Student: The target is a bacterial carrier domain-containing protein, and its site mixes greasy side chains with acidic ones. How does a nanobody cover the first kind while accommodating the second?

Target: MQDRIQDIIIHSLKELNEELEKVELENPTIETRLYGVDGVLDSLALVTLITDLEEKISEEFGKNITLADERAMSQRRSPFRDVKSLVEYIEILLKEENDE

Starting nanobody: QVQLQESGGGLVAAGGSLRLSCAASGNTANVNFMGWYRQAPGKERELVASITKDGFTRYADSVKGRFTISRDNAKNTVYLAMASLKPEDTAVYYCAAREYYFDPDNFSVRKLREYWGQGTQVTVSS

Predicted starting complex, target first:
């Protein structure tokens, strides 16, 4: 599950980089910083990424998730800090959707 | 409150063009994202194109190169120029507007408000 999520995030970051043209996003990794201190995305670029990920995650896993939710605000650390944090957050949301 | 008024839908032959408009009115100061979604019969609503208030755009793969989203800040209006239309583009097209809140202390984001238009039908005949 995490590897599939990571691949989706990396692909979305490369597409986003067609407009951003950041060297840090040419070859993103699990450690790439996204939003916040040392992050490469400004706030509206982050929203664009989130919207793209929600669509791609729905296609890949057949589940609708909302990334910019109250749960993102209640985390001890922002899930948008780096790719690793975002992978872990998405996995949590997908597993909760499975728990009927 | 924000109200969204869509226009420009209709019936068009395959290969044709349409231009959808979405005019936003009311308390629009905090709207920082707008987009077009569509829903075909028996399918879930899907994102077609989005634009942020600073002009950053994204497109669904199925419409890249054929559709263009743009905005007129003076009119609070977003447009979807649709070219090379296919029968597969047949759907109800909905305008959406969102207010995203950015937490400066934790570098997090929450969708604070979401508004939807009534939908406009686009039908592409073969």
């Amino acid at each position: 599950m995490q590897d599939r999520i990571q691949d989706i995030i990396i692909h979305s970051l490369k597409e986003l980089n067609e407009e951003l043209e950041k060297v840090e996003l040419e070859n993103p990794t699990i450690e790439t910083r996204l939003y916040g201190v040392d992050g490469v995305l400004d706030s509206l670029a982050l929203v664009t990424l989130i919207t793209d990920l929600e669509e791609k995650i729905s296609e890949e896993f057949g589940k609708n998730i909302t990334l910019a939710d109250e749960r993102a605000m209640s985390q001890r650390r922002s899930p948008f800090r780096d790719v690793k944090s975002l992978v872990e957050y998405i996995e949590i949301l997908l597993k909760e959707e499975n728990d009927e | 409150q924000v109200q969204l008024q869509e226009s420009g839908g209709g019936l068009v032959a395959a290969g044709g063009s349409l231009r959808l408009s979405c005019a936003a009115s009311g308390n629009t100061a905090n709207v920082n994202f707008m987009g077009w979604y569509r829903q075909a019969p028996g399918k879930e609503r899907e994102l077609v194109a989005s634009i942020t208030k600073d002009g950053f755009t994204r497109y669904a793969d199925s419409v890249k190169g054929r559709f263009t989203i743009s905005r007129d800040n003076a009119k609070n209006t977003v447009y979807l120029a649709m070219a090379s239309l296919k029968p597969e583009d047949t759907a109800v097209y909905y305008c959406a507007a969102r207010e995203y809140y950015f937490d400066p202390d934790n570098f997090s984001v929450r969708k604070l408000r979401e508004y939807w238009g009534q939908g406009t039908q686009v039908t592409v005949s073969s």

Tutor: We can take it swap by swap. Every structure and outcome here is computed, with no experimental check. Swaps are always in the binder, numbered sequentially rather than by an antibody scheme.

Student: Are tyrosine in place of Phe56 and asparagine in place of Ser108 bad news for binding?

Tutor: No, good news: predicted binding rises, and this becomes the running best. In CDR2, Tyr56 still lies against the target's Leu20, Ala45 and Thr48, trades Leu16 and Glu19 for Leu44, and hydrogen-bonds to Asp42. In CDR3, Asn108 keeps serine's bond to the target's Ala72 backbone and adds contact with Met73 and Phe80. Either swap could be responsible.

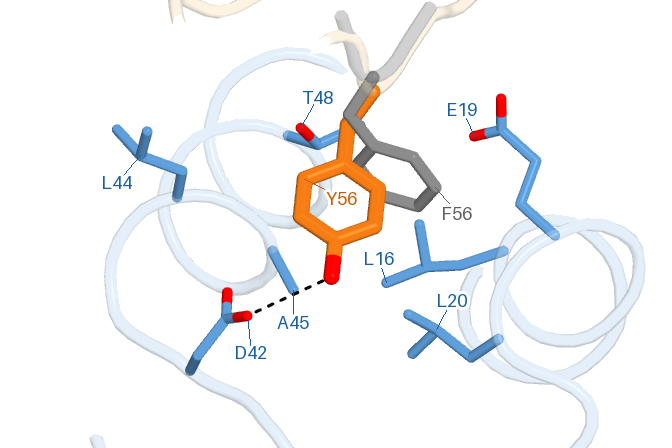
Tyrosine in place of Phe56 near the target's Asp42, Leu44 and Thr48, with the old side chain gray, the new one orange and target residues blue. These views use one predicted model apiece and draw its polar contacts as dashes; the description keeps to bonds found in a majority of the models.

Student: With arginine in place of Asn108, does the binder hold on any differently?

Tutor: Not really; the prediction is much the same, so Asn108 stays. Arginine bonds to the target's backbone at Ala72, Met73, Gln75 and Arg76 but leaves Phe80. Extra hydrogen bonds need not pay, perhaps because water already satisfies those groups.

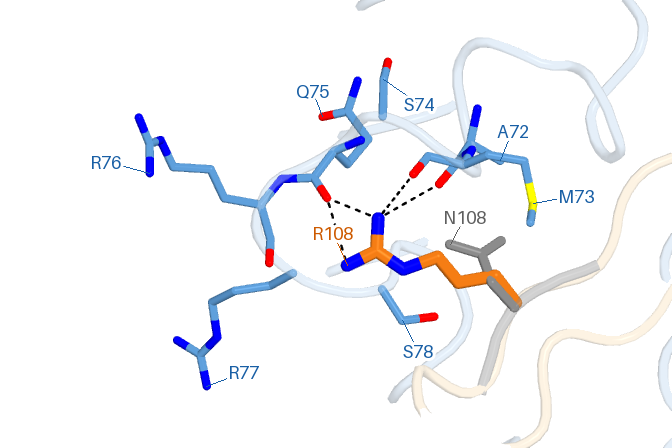
Arginine in place of Asn108, beside the target's stretch from Ala72 to Ser78.

Student: Do tyrosine in place of Asp54 and leucine in place of Asn108 enhance affinity?

Tutor: No, predicted affinity is greatly diminished. Tyr54 touches the target's Leu44 just as aspartate does, while Leu108 gives up the Ala72 bond and the Phe80 contact. The binder's Asn32 also leaves the target's Leu44. The blame cannot be divided between the swaps.

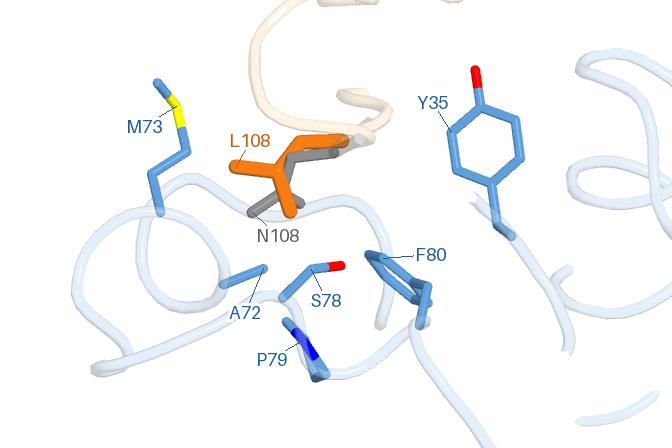
Leucine in place of Asn108, near the target's Ala72, Met73 and Phe80.

Student: So if I introduce arginine in place of Thr52 and aspartate in place of Asn108, does binding go down?

Tutor: Yes, it is predicted to drop sharply. Arg52 gains a salt bridge to the target's Glu19 and a bond to Thr48, but the binder's Tyr56 loses its bond to the target's Asp42, and Asp108 retains only Met73. The new salt bridge may come at the price of disturbing CDR2.

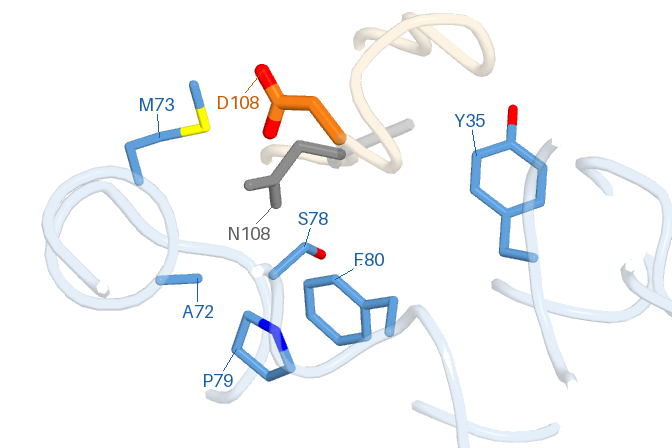
Aspartate in place of Asn108, near the target's Ala72, Met73 and Phe80.

Student: After putting phenylalanine in place of Thr52, is binding going down?

Tutor: Yes, far down in the prediction. Threonine rests on the target's Leu44, whereas the ring reaches Val47 and Thr48 instead, and the binder's Tyr56 again lets go of the target's Asp42. Both bulky replacements coincide with that loss, suggesting that position 52 has little room.

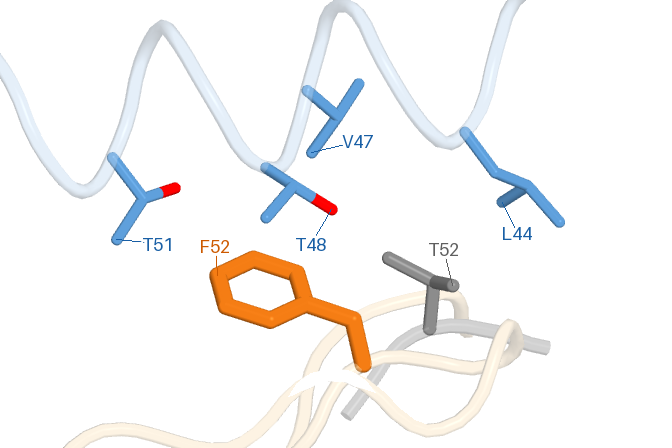
Phenylalanine in place of Thr52, with the target's Leu44, Val47 and Thr48.

Student: Could leucine in place of Gly55 weaken the interaction?

Tutor: Unlikely; it is expected to stay similar, and Gly55 remains. Either residue only grazes the target's Glu19, so the added side chain seems to have nothing to grip.

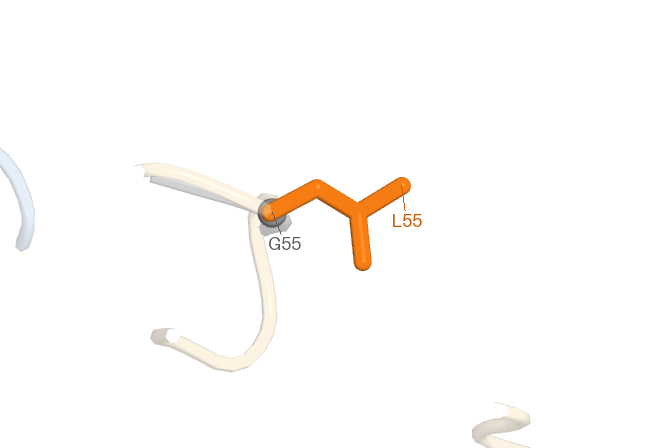
Leucine in place of Gly55, with no target residue near enough to draw.

Student: Are alanine in place of Asp54 and tyrosine in place of Asn106 bad news?

Tutor: Yes, predicted binding suffers. Ala54 still meets the target's Leu44, and position 106 only brushes Ser78 either way. The binder's Tyr101 and Arg110 both slip off the target's Met73, but the swapped residues' own contacts don't explain the decline.

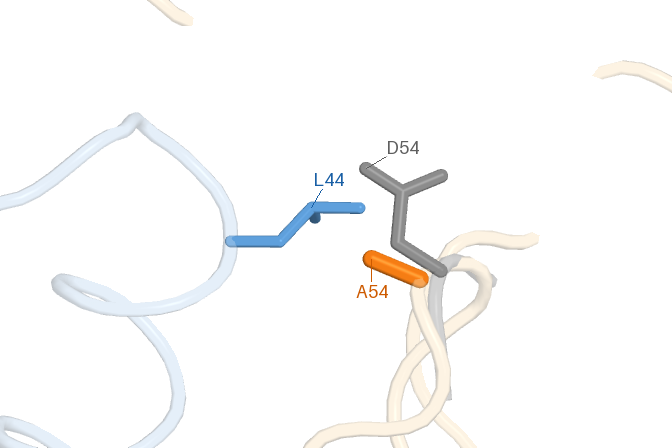
Alanine in place of Asp54, beside the target's Leu44.

Student: With methionine in place of Phe33 and tryptophan in place of Tyr100, does the hold change?

Tutor: Yes, the modelled binder loses some hold. Met33, in CDR1, keeps the target's Val47 and Thr51, and Trp100 adds Ile50 to Val47 and Ala68. However, the binder's Asn32 and Phe102 both leave the target's Leu44. Reshaping this greasy patch may spoil the neighbors' fit.

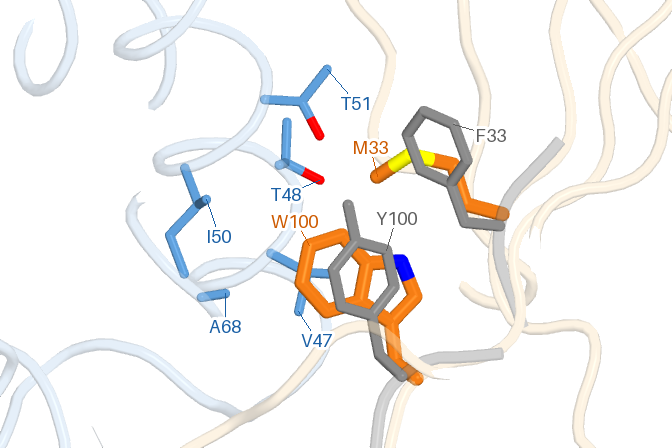
Methionine in place of Phe33 and tryptophan in place of Tyr100, around the target's Val47, Ile50 and Thr51.

Student: Does lysine in place of Val109 enhance affinity?

Tutor: No, predicted affinity is severely diminished, and no reliable bound arrangement emerges. Valine nestles among the target's Leu46, Ala68 and Phe80. Burying a long, charged side chain in that nonpolar pocket is probably too costly.

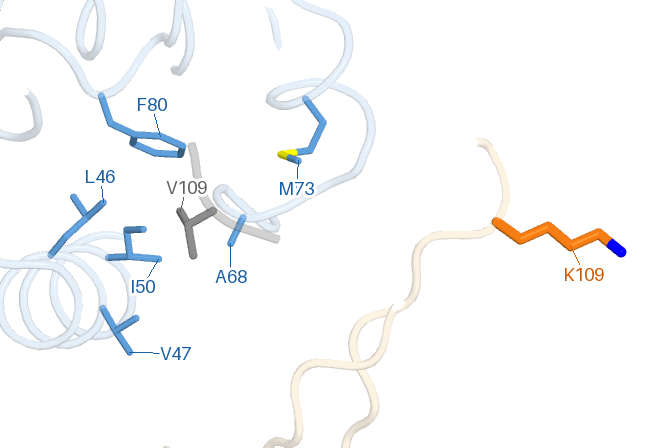
Lysine in place of Val109, overlaid on the earlier design's pose near the target's Leu46, Ala68 and Phe80.

Student: If I introduce valine in place of Asn108, does binding go down?

Tutor: No, it holds steady in the prediction, and we keep Asn108. Valine touches the target's Met73, Ser78 and Phe80 without bonding to Ala72. That bond therefore looks dispensable, and its loss alone is unlikely to explain the leucine and aspartate variants.

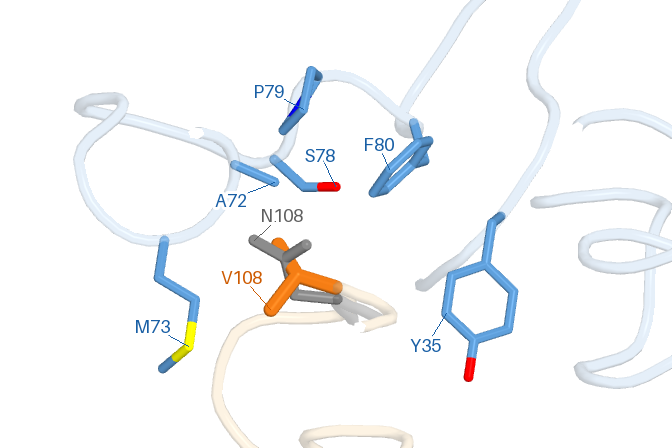
Valine in place of Asn108, near the target's Met73, Ser78 and Phe80.

Student: And with leucine in place of Arg110, does binding fall?

Tutor: No, predicted binding goes up instead, making this the running best. Leucine stays against the target's Asp69 and Glu70 while giving up Met73 and the salt bridge to Glu70. The contacts don't explain the gain, though an exposed salt bridge is often worth little and leucine has less flexibility to lose.

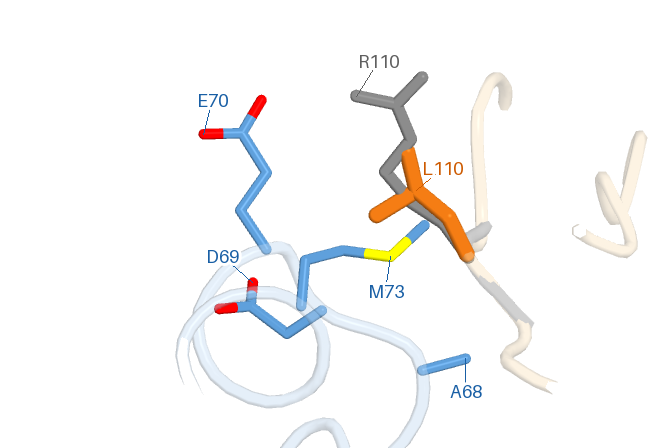
Leucine in place of Arg110, beside the target's Asp69, Glu70 and Met73.

Student: Could asparagine in place of both Asp54 and Arg58 weaken the interaction?

Tutor: Unlikely; they are predicted to strengthen it, and both join the running best. Asn54 keeps the target's Leu44 without putting a negative charge near Asp42. Asn58 still touches the target's Asp52, losing the salt bridge and the Thr48 contact but also the repulsion from Lys56. Relief of like charges is a plausible reason, though neither swap is isolated.

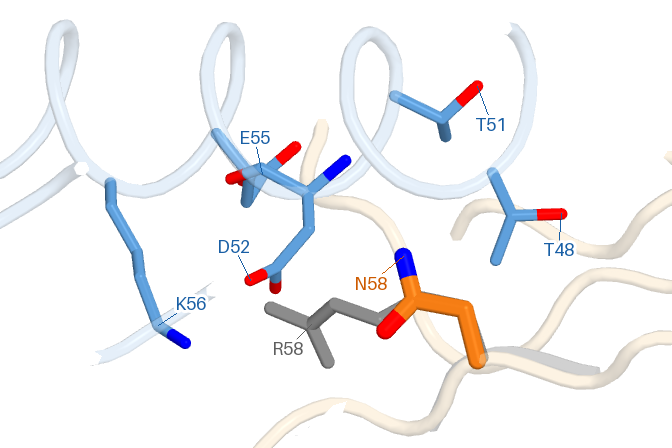
Asparagine in place of Arg58, near the target's Thr48, Asp52 and Lys56.

Student: Are phenylalanine in place of Tyr56 and leucine in place of Phe107 bad news?

Tutor: Yes, predicted binding suffers. Without the hydroxyl, Phe56 cannot bond to the target's Asp42. Leu107 keeps the target's Tyr35, Gly36 and the backbone bond to Ser78, but exchanges Val37 for Arg81, while the binder's Asn108 loses its bond to the target's Ala72. This fits a useful hydroxyl without proving it.

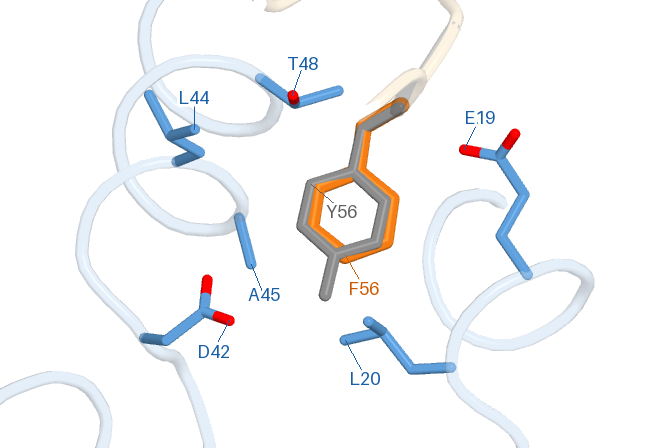
Phenylalanine in place of Tyr56, near the target's Glu19, Asp42 and Leu44.

Student: With histidine in place of Tyr100 and valine in place of Phe107, does the binder hold on differently?

Tutor: Yes, it is predicted to lose hold badly, with no dependable placement on the target. In the running best, Tyr100 covers the target's Val47 and Ala68, and Phe107 covers Tyr35 through Val37. Shrinking both probably removes too much nonpolar contact.

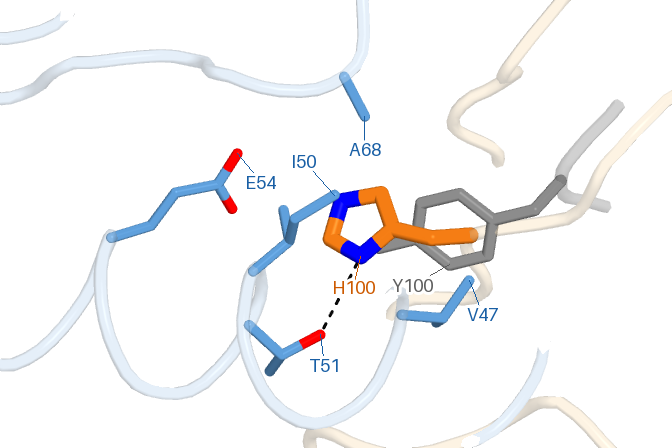
Histidine in place of Tyr100, near the target's Val47, Ile50 and Ala68.

Student: Do leucine in place of Phe33 and tryptophan in place of Phe102 enhance affinity?

Tutor: No, computed affinity is much diminished. Leu33 keeps the target's Val47 and Thr51, but position 102 moves from Ser43, Leu44 and Val47 to Tyr35, Leu46 and Phe80. The whole binder shifts, and its Tyr56 loses the target's Asp42. The larger ring may not fit the original seat, though leucine could contribute.

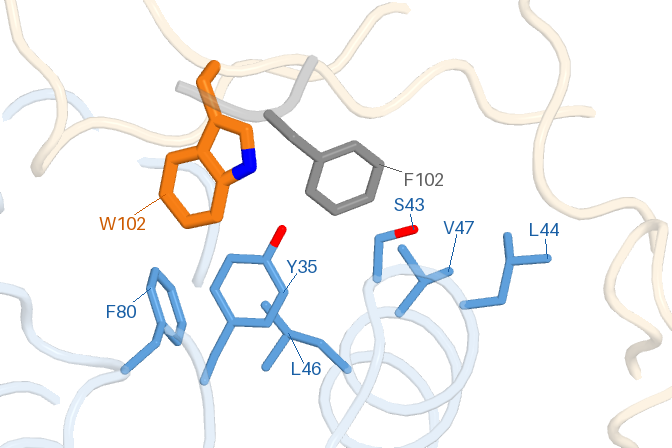
Tryptophan in place of Phe102, among the target's Tyr35, Leu44, Leu46 and Phe80.

Student: If I introduce arginine in place of Tyr100 and glutamine in place of Leu110, does binding go down?

Tutor: Yes, it drops steeply in the prediction, which yields no trustworthy complex. Leu110 borders the target's Asp69 and Glu70, where polar arginine is tolerated earlier. That makes a charge over the target's Val47 and Ala68, in tyrosine's spot, the likelier suspect.

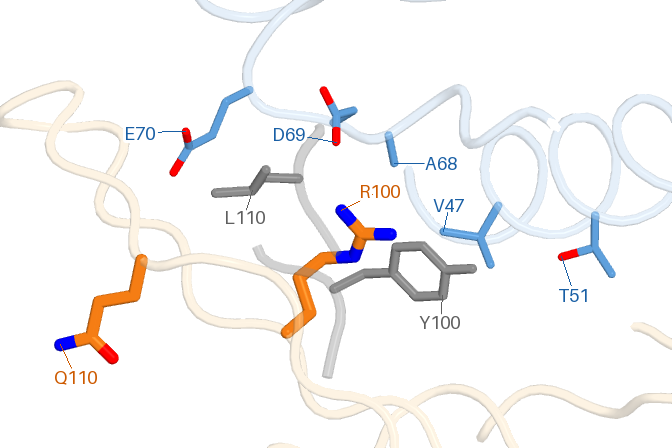
Arginine in place of Tyr100 and glutamine in place of Leu110, overlaid on the earlier design's pose near the target's Val47, Ala68 and Glu70.

Student: After tyrosine in place of Phe107 and isoleucine in place of Val109, is binding going down?

Tutor: No, predicted binding stays level, and neither swap is kept. Tyr107 preserves phenylalanine's contacts, and Ile109 sits against the same target residues as valine: Leu46, Ala68 and Phe80. Conserving the ring and the branched hydrocarbon seems sufficient.

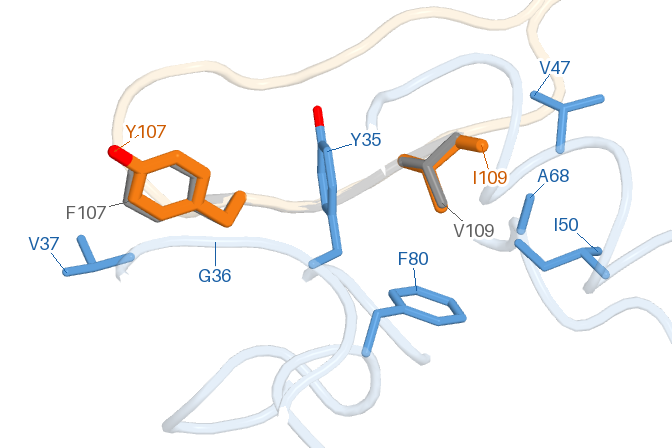
Tyrosine in place of Phe107 and isoleucine in place of Val109, near the target's Tyr35, Val37, Ala68 and Phe80.

Student: Which design comes out best overall?

Tutor: The one carrying Asn54, Tyr56, Asn58, Asn108 and Leu110. It is predicted to bind far better than the start, with a confidently modelled interface.

Final nanobody: QVQLQESGGGLVAAGGSLRLSCAASGNTANVNFMGWYRQAPGKERELVASITKNGYTNYADSVKGRFTISRDNAKNTVYLAMASLKPEDTAVYYCAAREYYFDPDNFNVLKLREYWGQGTQVTVSS

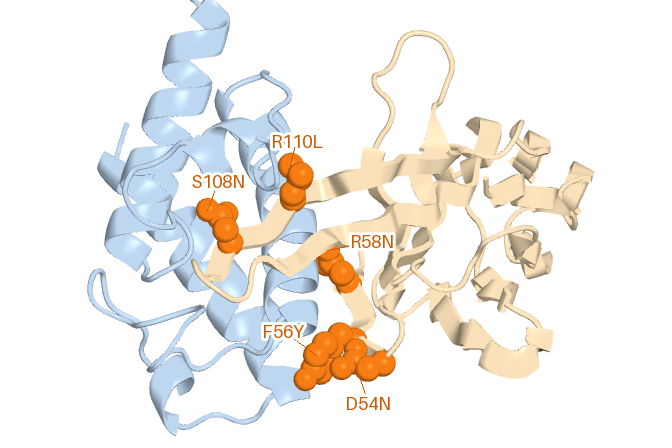
The whole final complex, target pale blue and binder pale orange, with side chains that differ from the start as orange spheres.

Student: So what does this target want from a binder?

Tutor: The predictions favor close-fitting nonpolar cover: the binder's Phe33, Tyr100 and Phe102 around the target's Val47, an aromatic ring at 107 against its Tyr35 loop, and valine or isoleucine at 109 in the pocket by its Phe80. In CDR2 they favor a small residue at 52 and a tyrosine at 56 that reaches the target's Asp42. Near the target's acids, neutral residues do well at binder positions 54, 58 and 110, while 55 and 108 allow some variety. They disfavor charge at 109 and probably 100, bulk at 52 and probably 102, and salt bridges gained at the expense of fit.